# Fitting a nanobody to a MarR-type helix-turn-helix protein

A surface that mixes charged groups with exposed aromatic and aliphatic side chains poses an awkward problem: a binder must cover the greasy parts without stripping water from charges it cannot pair. The target here, an HTH MarR-type domain-containing protein from Spirochaetaceae, offered such a surface to a nanobody. All structures and changes in binding came from computational prediction, not from the lab.

Target sequence: MFKLDDCVYYMATLGLKKVTDTYNKTFIKYGATRVQWIALYYIKKSQGIRQMDLADMMESQETTIARLINRMEKNRLIEKQHDPQDGRAVKLYCTDQGNELFKELLPVCKNFFKNITTDISKEDLDTFKNVLDKLVENSMNHLI

Starting nanobody: EVQLVESGGGLVQAGGSLRLSCVASGISFSFFYAAWYRQPPGNERDWVATIRLGITIYADSVKGRFTVSRDNAKNTLYLQMNSLEPEDTATYYCWDGLRDIWGQGTLVTVSS

Computed backbone of the complex, before any changes:
Amino acid sequence: MFKLDDCVYYMATLGLKKVTDTYNKTFIKYGATRVQWIALYYIKKSQGIRQMDLADMMESQETTIARLINRMEKNRLIEKQHDPQDGRAVKLYCTDQGNELFKELLPVCKNFFKNITTDISKEDLDTFKNVLDKLVENSMNHLI
Amino acid sequence: EVQLVESGGGLVQAGGSLRLSCVASGISFSFFYAAWYRQPPGNERDWVATIRLGITIYADSVKGRFTVSRDNAKNTLYLQMNSLEPEDTATYYCWDGLRDIWGQGTLVTVSS
């Protein structure tokens, strides 16, 4: 008999949504959002990343990322560099203020990760990452 | 305990191609979030390419010439470098983003 709750994928999505909701709340007292942190992280690690590529990395619509980036630029956390030949070719860089916020939020992120992995071994976490990656690969292969 | 070892660097003439490999040691390793960086002589380390969950992104200076890929069965990350230019001369580093670990680097020299 089929049971939706026996599906590893489905149960994982429900569980991770609860974790994501808690993660979102973690940044509130620092005047930041989870999505700002994630965007800042990818821009910091990939200076010059195109805005469209950032949207792909964040699994978000280009328009949603554009609004986020505009807010972050107005708050002087990032800088845009436009390609004069292609107005949609926007490259992103961290400012000094963005780097300072990154330094403030990084331990917040590390502490959150530490807390949610309490009593979970490194081996189990590595296995989970590998299983997730394989699920993604398998799903993409079956679309062909 | 996980170590990253780059290989495949060397001397190549401009216009040539080179394939770098980064092999990971350790049980149950997968390149889930990984990247290549390069450090030109006397300069800062620059981002080159990233792979995450099948998504690949590239710095503008290498887009269309370089391809990042992985083979999880071999715990290996690749960087295929085509149409090499003298400006591509650098030590190339593999990075695993989930564990924040770096390889030792492999030197690529592109001559005119």

Numbering runs sequentially along each chain, without an antibody scheme. Every mutation was in the nanobody, and each step was compared with the parent, the best design up to that point.

At the start, the nanobody's CDR1 reached the target's Y41, Y42, L132 and D133, CDR2 lay around the target's M57, and framework residues added polar contacts.

## CDR1 and the target's aromatic and acidic patches

In step 1, I27R, Y33M and W95Q together were a large loss for predicted binding. The parent's Y33 had rested against the target's Y41 and Y42, while I27 grazed target D126 and W95 grazed target Y41 and K45. The variant could not be placed confidently, leaving the mutations' separate effects unknown.

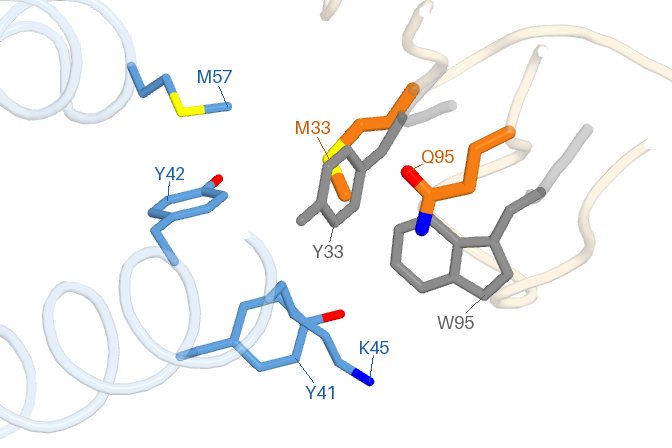
Y33M and W95Q near target Y41, Y42 and K45, with old side chains gray, new ones orange and target residues blue. Dashes in these pictures mark polar contacts in a single prediction; the text goes by what most predictions agree on, which may be fewer bonds.

In step 2, F32W produced tighter predicted binding and became the parent. The phenylalanine had lain against the target's L132 and D133, whereas the tryptophan kept only D133. The larger indole may have covered the surface better, but the contacts did not explain the gain.

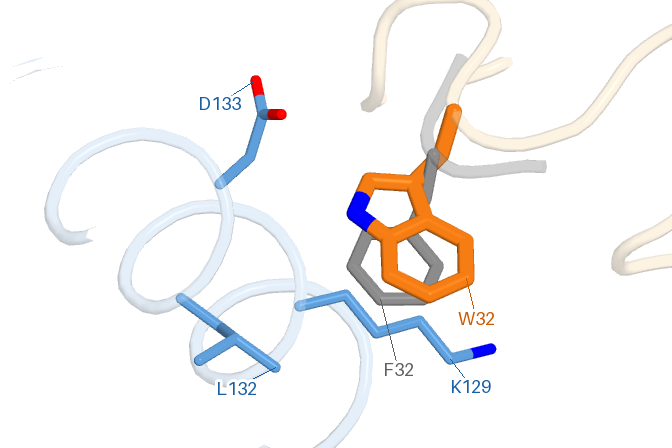
F32W beside target K129, L132 and D133.

## CDR2 and the surface around target M57

Step 3 examined L53W, I55L and G97N, and the predicted result was a large loss relative to the parent. W53 retained contact with target V136 and added a hydrogen bond to target D133, L55 stayed on target D56 and M57, and N97 brushed target Y41. Elsewhere, the nanobody's W95 lost its packing against target K45. An extra hydrogen bond was evidently no guarantee of improvement.

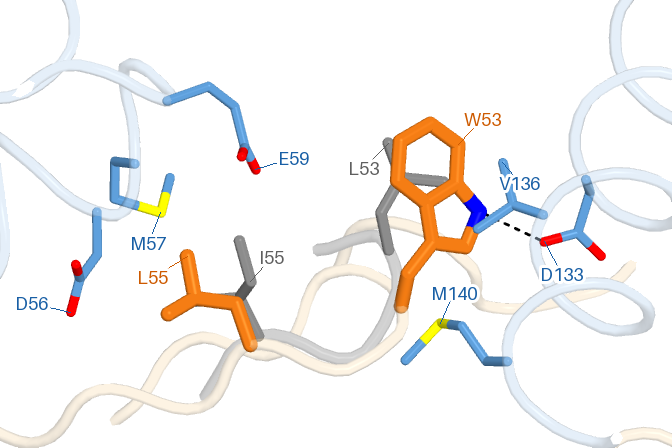
I55L and L53W with target D56, M57, D133 and V136.

In step 4, the predicted effect of I55V was neutral, and the parent stood. Valine covered the target's D56 and M57 as isoleucine had, suggesting that the extra carbon was dispensable. A new salt bridge from nanobody R52 to target E59 brought no net benefit.

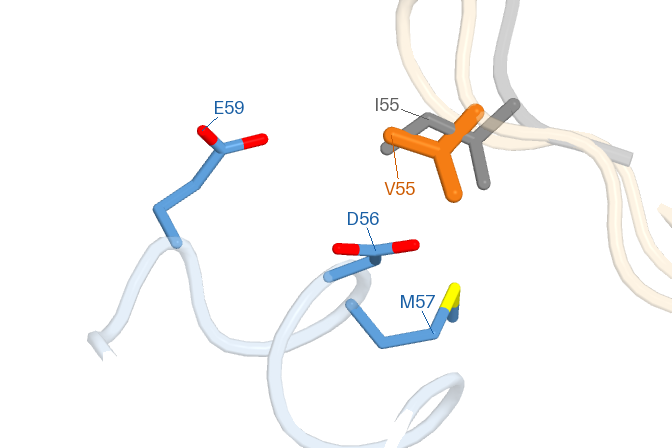
I55V beside target D56, M57 and E59.

## Between the target's tyrosines and M57

When Y33N was introduced in step 5, the modelled complex was far weaker. The tyrosine had packed against target Y41, and with asparagine no reliable binding arrangement emerged. A short polar amide probably could not replace the ring's broad contact surface.

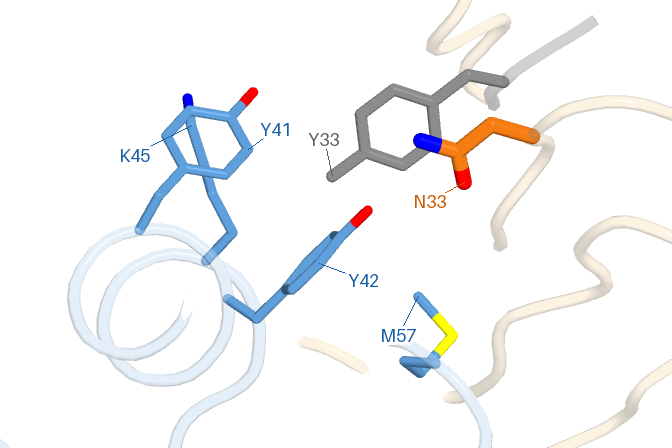
Y33N near target Y41 and Y42.

In step 6, T50Q was a large loss for predicted binding. Threonine had only skimmed the target's S46 and M57, yet the variant had no dependable pose. Glutamine may have been too long for the space, a reminder that a light contact need not mark a tolerant position.

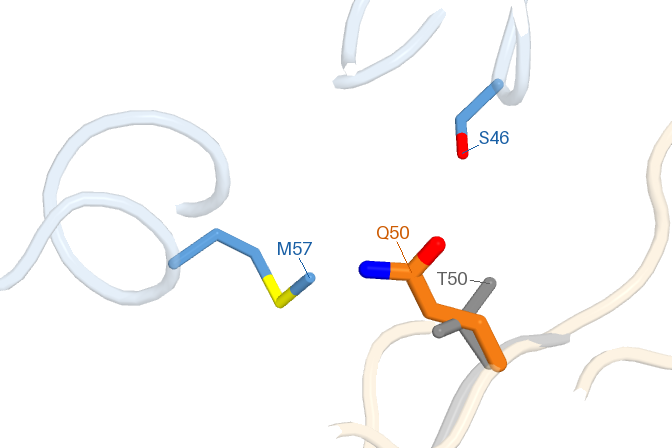
T50Q, laid onto the parent's pose, near target S46 and M57.

In step 7, R52S, Y58F and R99N produced tighter predicted binding, and all were carried forward. S52 kept the packing on target M57 but gave up arginine's hydrogen bond to its backbone. F58 and N99 lost faint contacts with target D53 and D126, respectively. The nanobody shifted, bringing its F31 onto target L132 and V136 and its T50 onto target M57, while its R70 lost a salt bridge to target D133. Better nonpolar packing may have outweighed the polar losses, though no mutation could be credited alone.

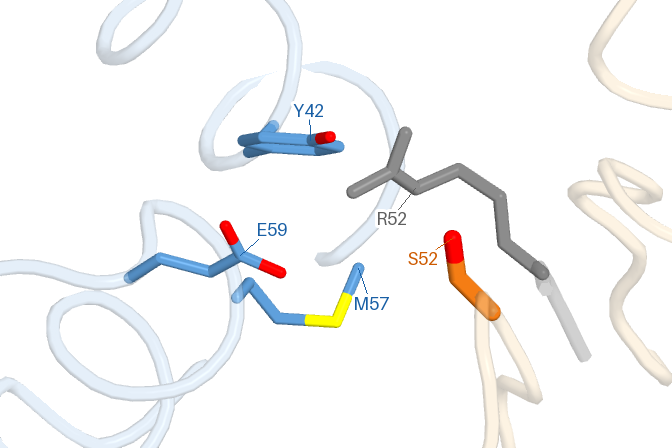
R52S beside target Y42, M57 and E59.

Step 8 examined Y33W, I55Y and I57N, and the predicted result fell far below the parent. Y33 had contacted the target's Y41, Y42 and M57, I55 its D56 and M57, and I57 its I49, D53 and M57. The variant's placement was uncertain, perhaps because added bulk and polarity disturbed the shared packing around that methionine.

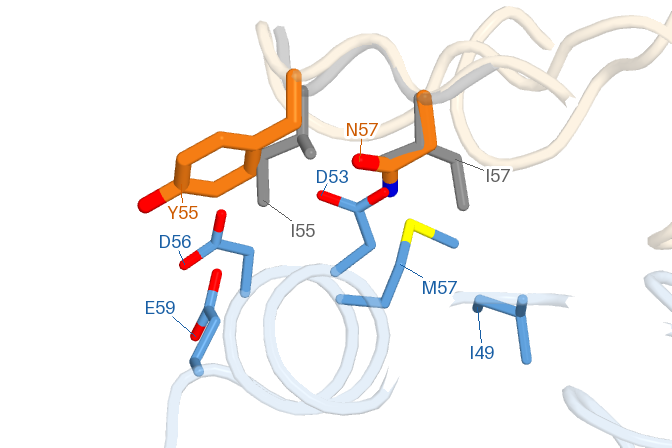
I57N and I55Y, laid onto the parent's pose, near target I49, D53, D56 and M57.

## CDR1 and its neighbors across the site

In step 9, the predicted effect of S28Y, F29H and Y33F was detrimental. Y28 exchanged a hydrogen bond to target D133 for one to target N130, and H29 lost a faint contact with D133. F33 kept the target's Y41 and Y42 but not M57, and nanobody F31 left target L132 and V136. This loss was milder than the others involving position 33, possibly because phenylalanine preserved the ring's shape.

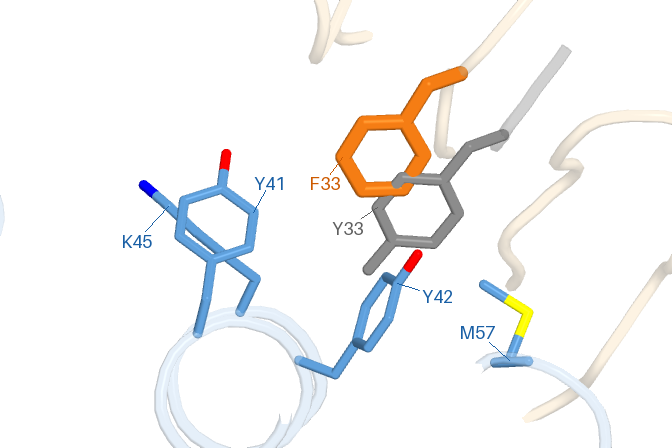
Y33F beside target Y41, Y42 and M57.

When S28A, Y33A and T50A were introduced in step 10, the modelled complex was much weaker. Alanines removed the hydroxyl that had bonded to target D133, the ring against target Y41 and Y42, and part of the cover over target M57. No trustworthy pose remained, plausibly because too much contact surface was gone.

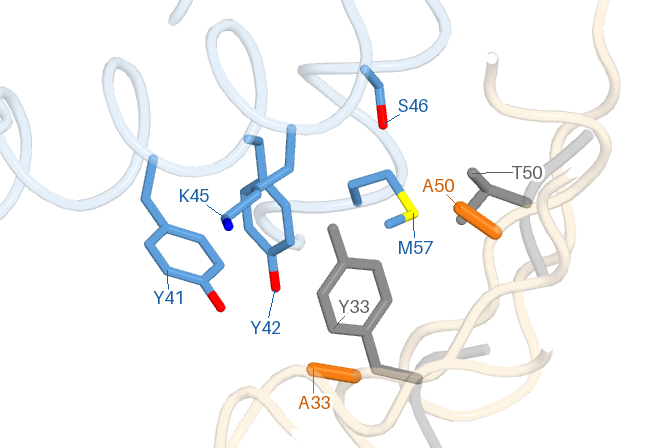
Y33A and T50A near target Y41, Y42, S46 and M57.

In step 11, S30Y, Y33W and G97R were a large loss for predicted binding. S30 had hydrogen-bonded to target D133, Y33 had met the target's tyrosines and M57, and G97 had grazed target Y41. Every replacement was larger, so crowding was possible, but the pose was too uncertain to show it.

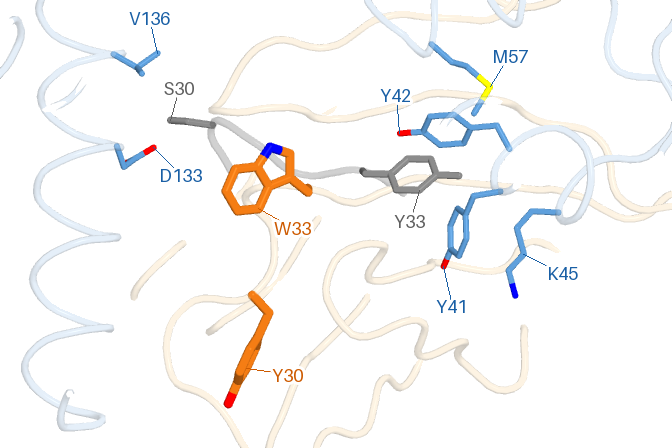
Y33W and S30Y near target Y41, Y42, D133 and V136.

In step 12, Y33I, S52R and D100E produced much looser predicted binding. The restored R52 hydrogen-bonded to target Y42 and the backbone of target M57, and paired with target E59. E100 brushed target Y41 instead of K45. I33, however, had no lasting contact with the target, and the new polar bonds apparently could not compensate.

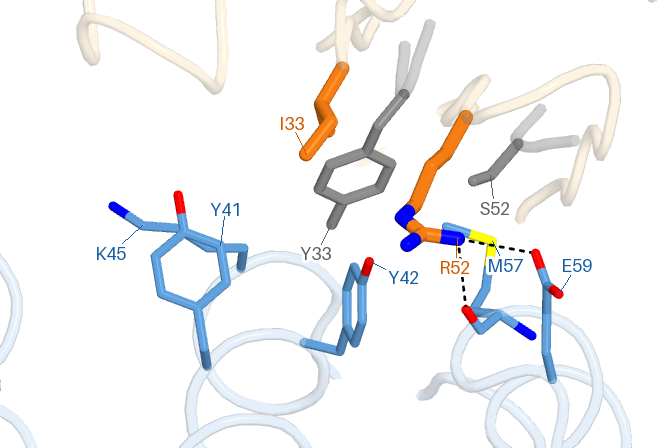
S52R and Y33I with target Y41, Y42, M57 and E59.

Step 13 examined S28Y, Y33K and I57K, and the prediction was a large loss relative to the parent. The nanobody sat differently, with Y28 no longer holding target D133. K33 offered a hydrogen bond to target Y42 in place of ring packing, and K57 traded target I49, D53 and M57 for D56. Flexible, charged side chains seemed poor substitutes on these largely nonpolar patches.

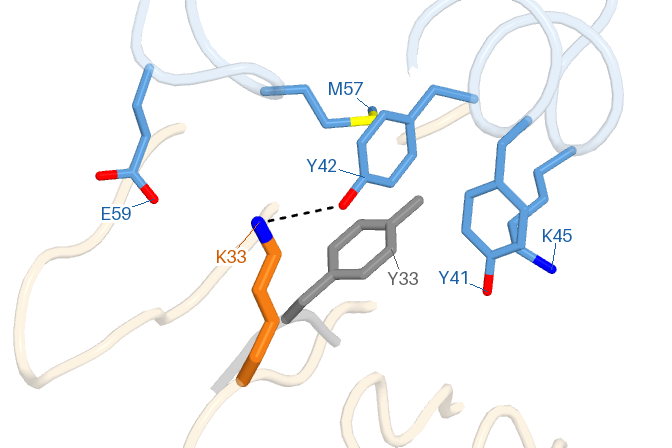
Y33K near target Y41, Y42 and M57.

## The CDR2 face and the adjoining aromatic patch

In step 14, the predicted effect of S52L, I55V and I57V was favorable, and this variant became the parent. L52 reached target Y42 as well as M57, V55 stayed on target D56 and M57, and V57 kept target D53 and M57 while releasing I49. Nanobody W32 gained target K129 and L132, and R70 regained target D133, although F31 lost its packing. Leucine's bridging of two hydrophobic side chains was a plausible benefit, but it was never tested alone.

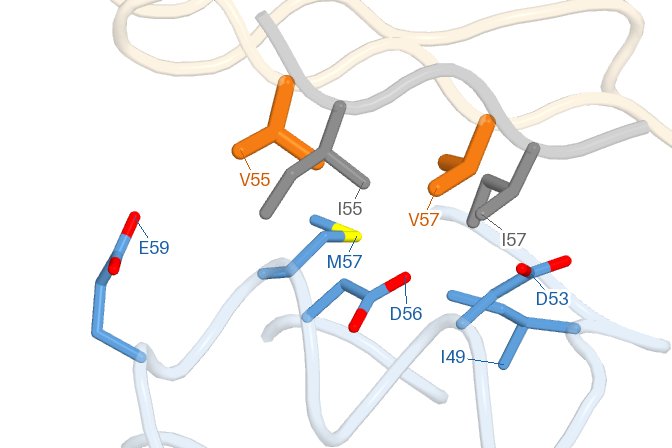
I57V and I55V beside target I49, D53, D56 and M57.

When I27Y, V55F and V57H were introduced in step 15, the modelled complex was far weaker. I27 had rested on target K122, and the valines had flanked target M57. Rings may have fitted poorly where branched aliphatic groups had sat, though no convincing pose was available to check.

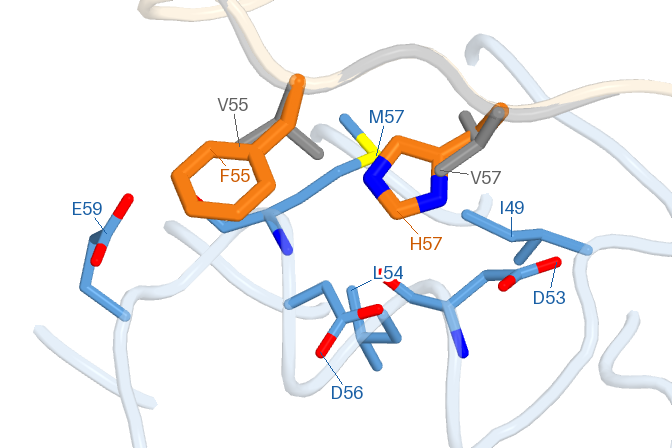
V57H and V55F, laid onto the parent's pose, near target D53, D56 and M57.

In step 16, Y33V alone was a large loss for predicted binding. Tyrosine had packed against both target Y41 and Y42, whereas valine scarcely reached Y42. Together with Y33N, this suggested that a small side chain, polar or hydrophobic, could not do the ring's job.

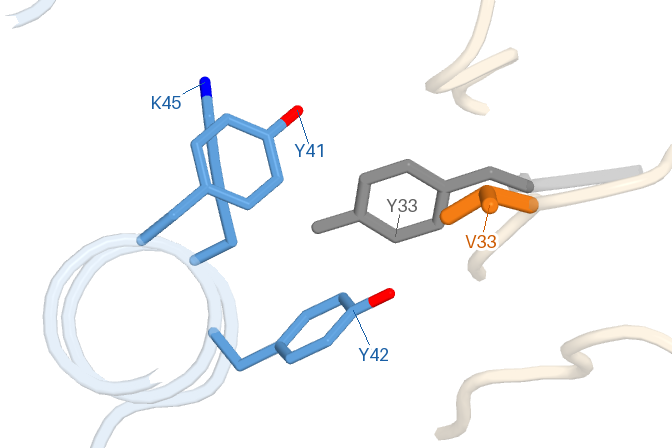
Y33V beside target Y41 and Y42.

In step 17, V55F, F58V and W95F produced much looser predicted binding. F55 moved from target D56 and M57 to E59, V58 lost a faint contact with target D53, and F95 only skimmed target K45, where tryptophan had packed. The salt bridges from nanobody K63 to target D53 and from R70 to target D133 also disappeared, so the damage seemed spread across the interface.

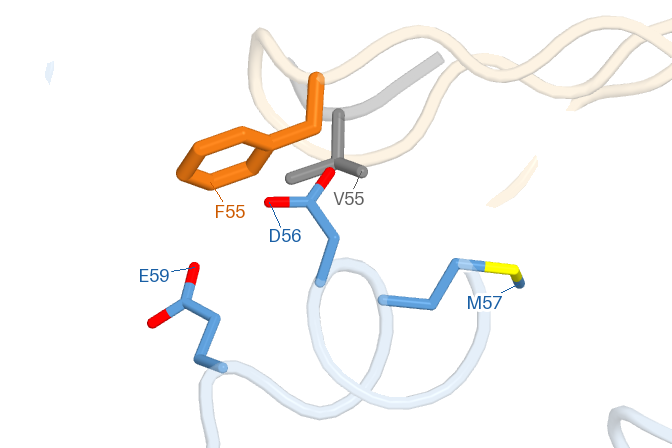
V55F near target D56, M57 and E59.

## What this target wants from a binder

The best design came from step 14 and carried F32W, R52L, I55V, I57V, Y58F and R99N. Its interface was modelled confidently, and its predicted binding was far better than the starting nanobody's.

Final nanobody: EVQLVESGGGLVQAGGSLRLSCVASGISFSFWYAAWYRQPPGNERDWVATILLGVTVFADSVKGRFTVSRDNAKNTLYLQMNSLEPEDTATYYCWDGLNDIWGQGTLVTVSS

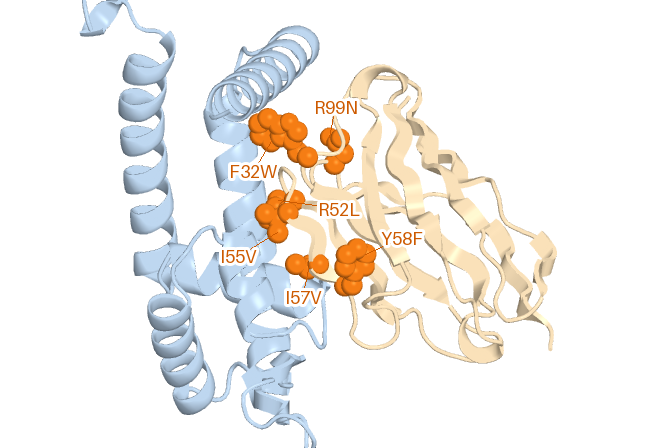
The whole final complex, with the target pale blue, the nanobody pale orange and side chains that differ from the start as orange spheres.

The predictions favored tyrosine at nanobody position 33, against the target's Y41 and Y42, and tryptophan at 32, over the target's K129, L132 and D133. Around target M57, they favored modest aliphatic side chains: leucine at 52, and valine or isoleucine at 55 and 57, with threonine kept at 50. Nanobody W95 packed on target K45, and the unchanged framework supplied W47 against target S46 and I49, Y37 bonding to the K45 backbone, and salt bridges from D60, K63 and R70.

The clearest things to avoid were shrinking Y33 and placing glutamine at 50. Rings at 55, polar or charged residues at 57, and replacements of W95 also accompanied predicted losses, though only in combination with other mutations. Overall, the predictions favored closely fitted nonpolar packing over additional polar bonds.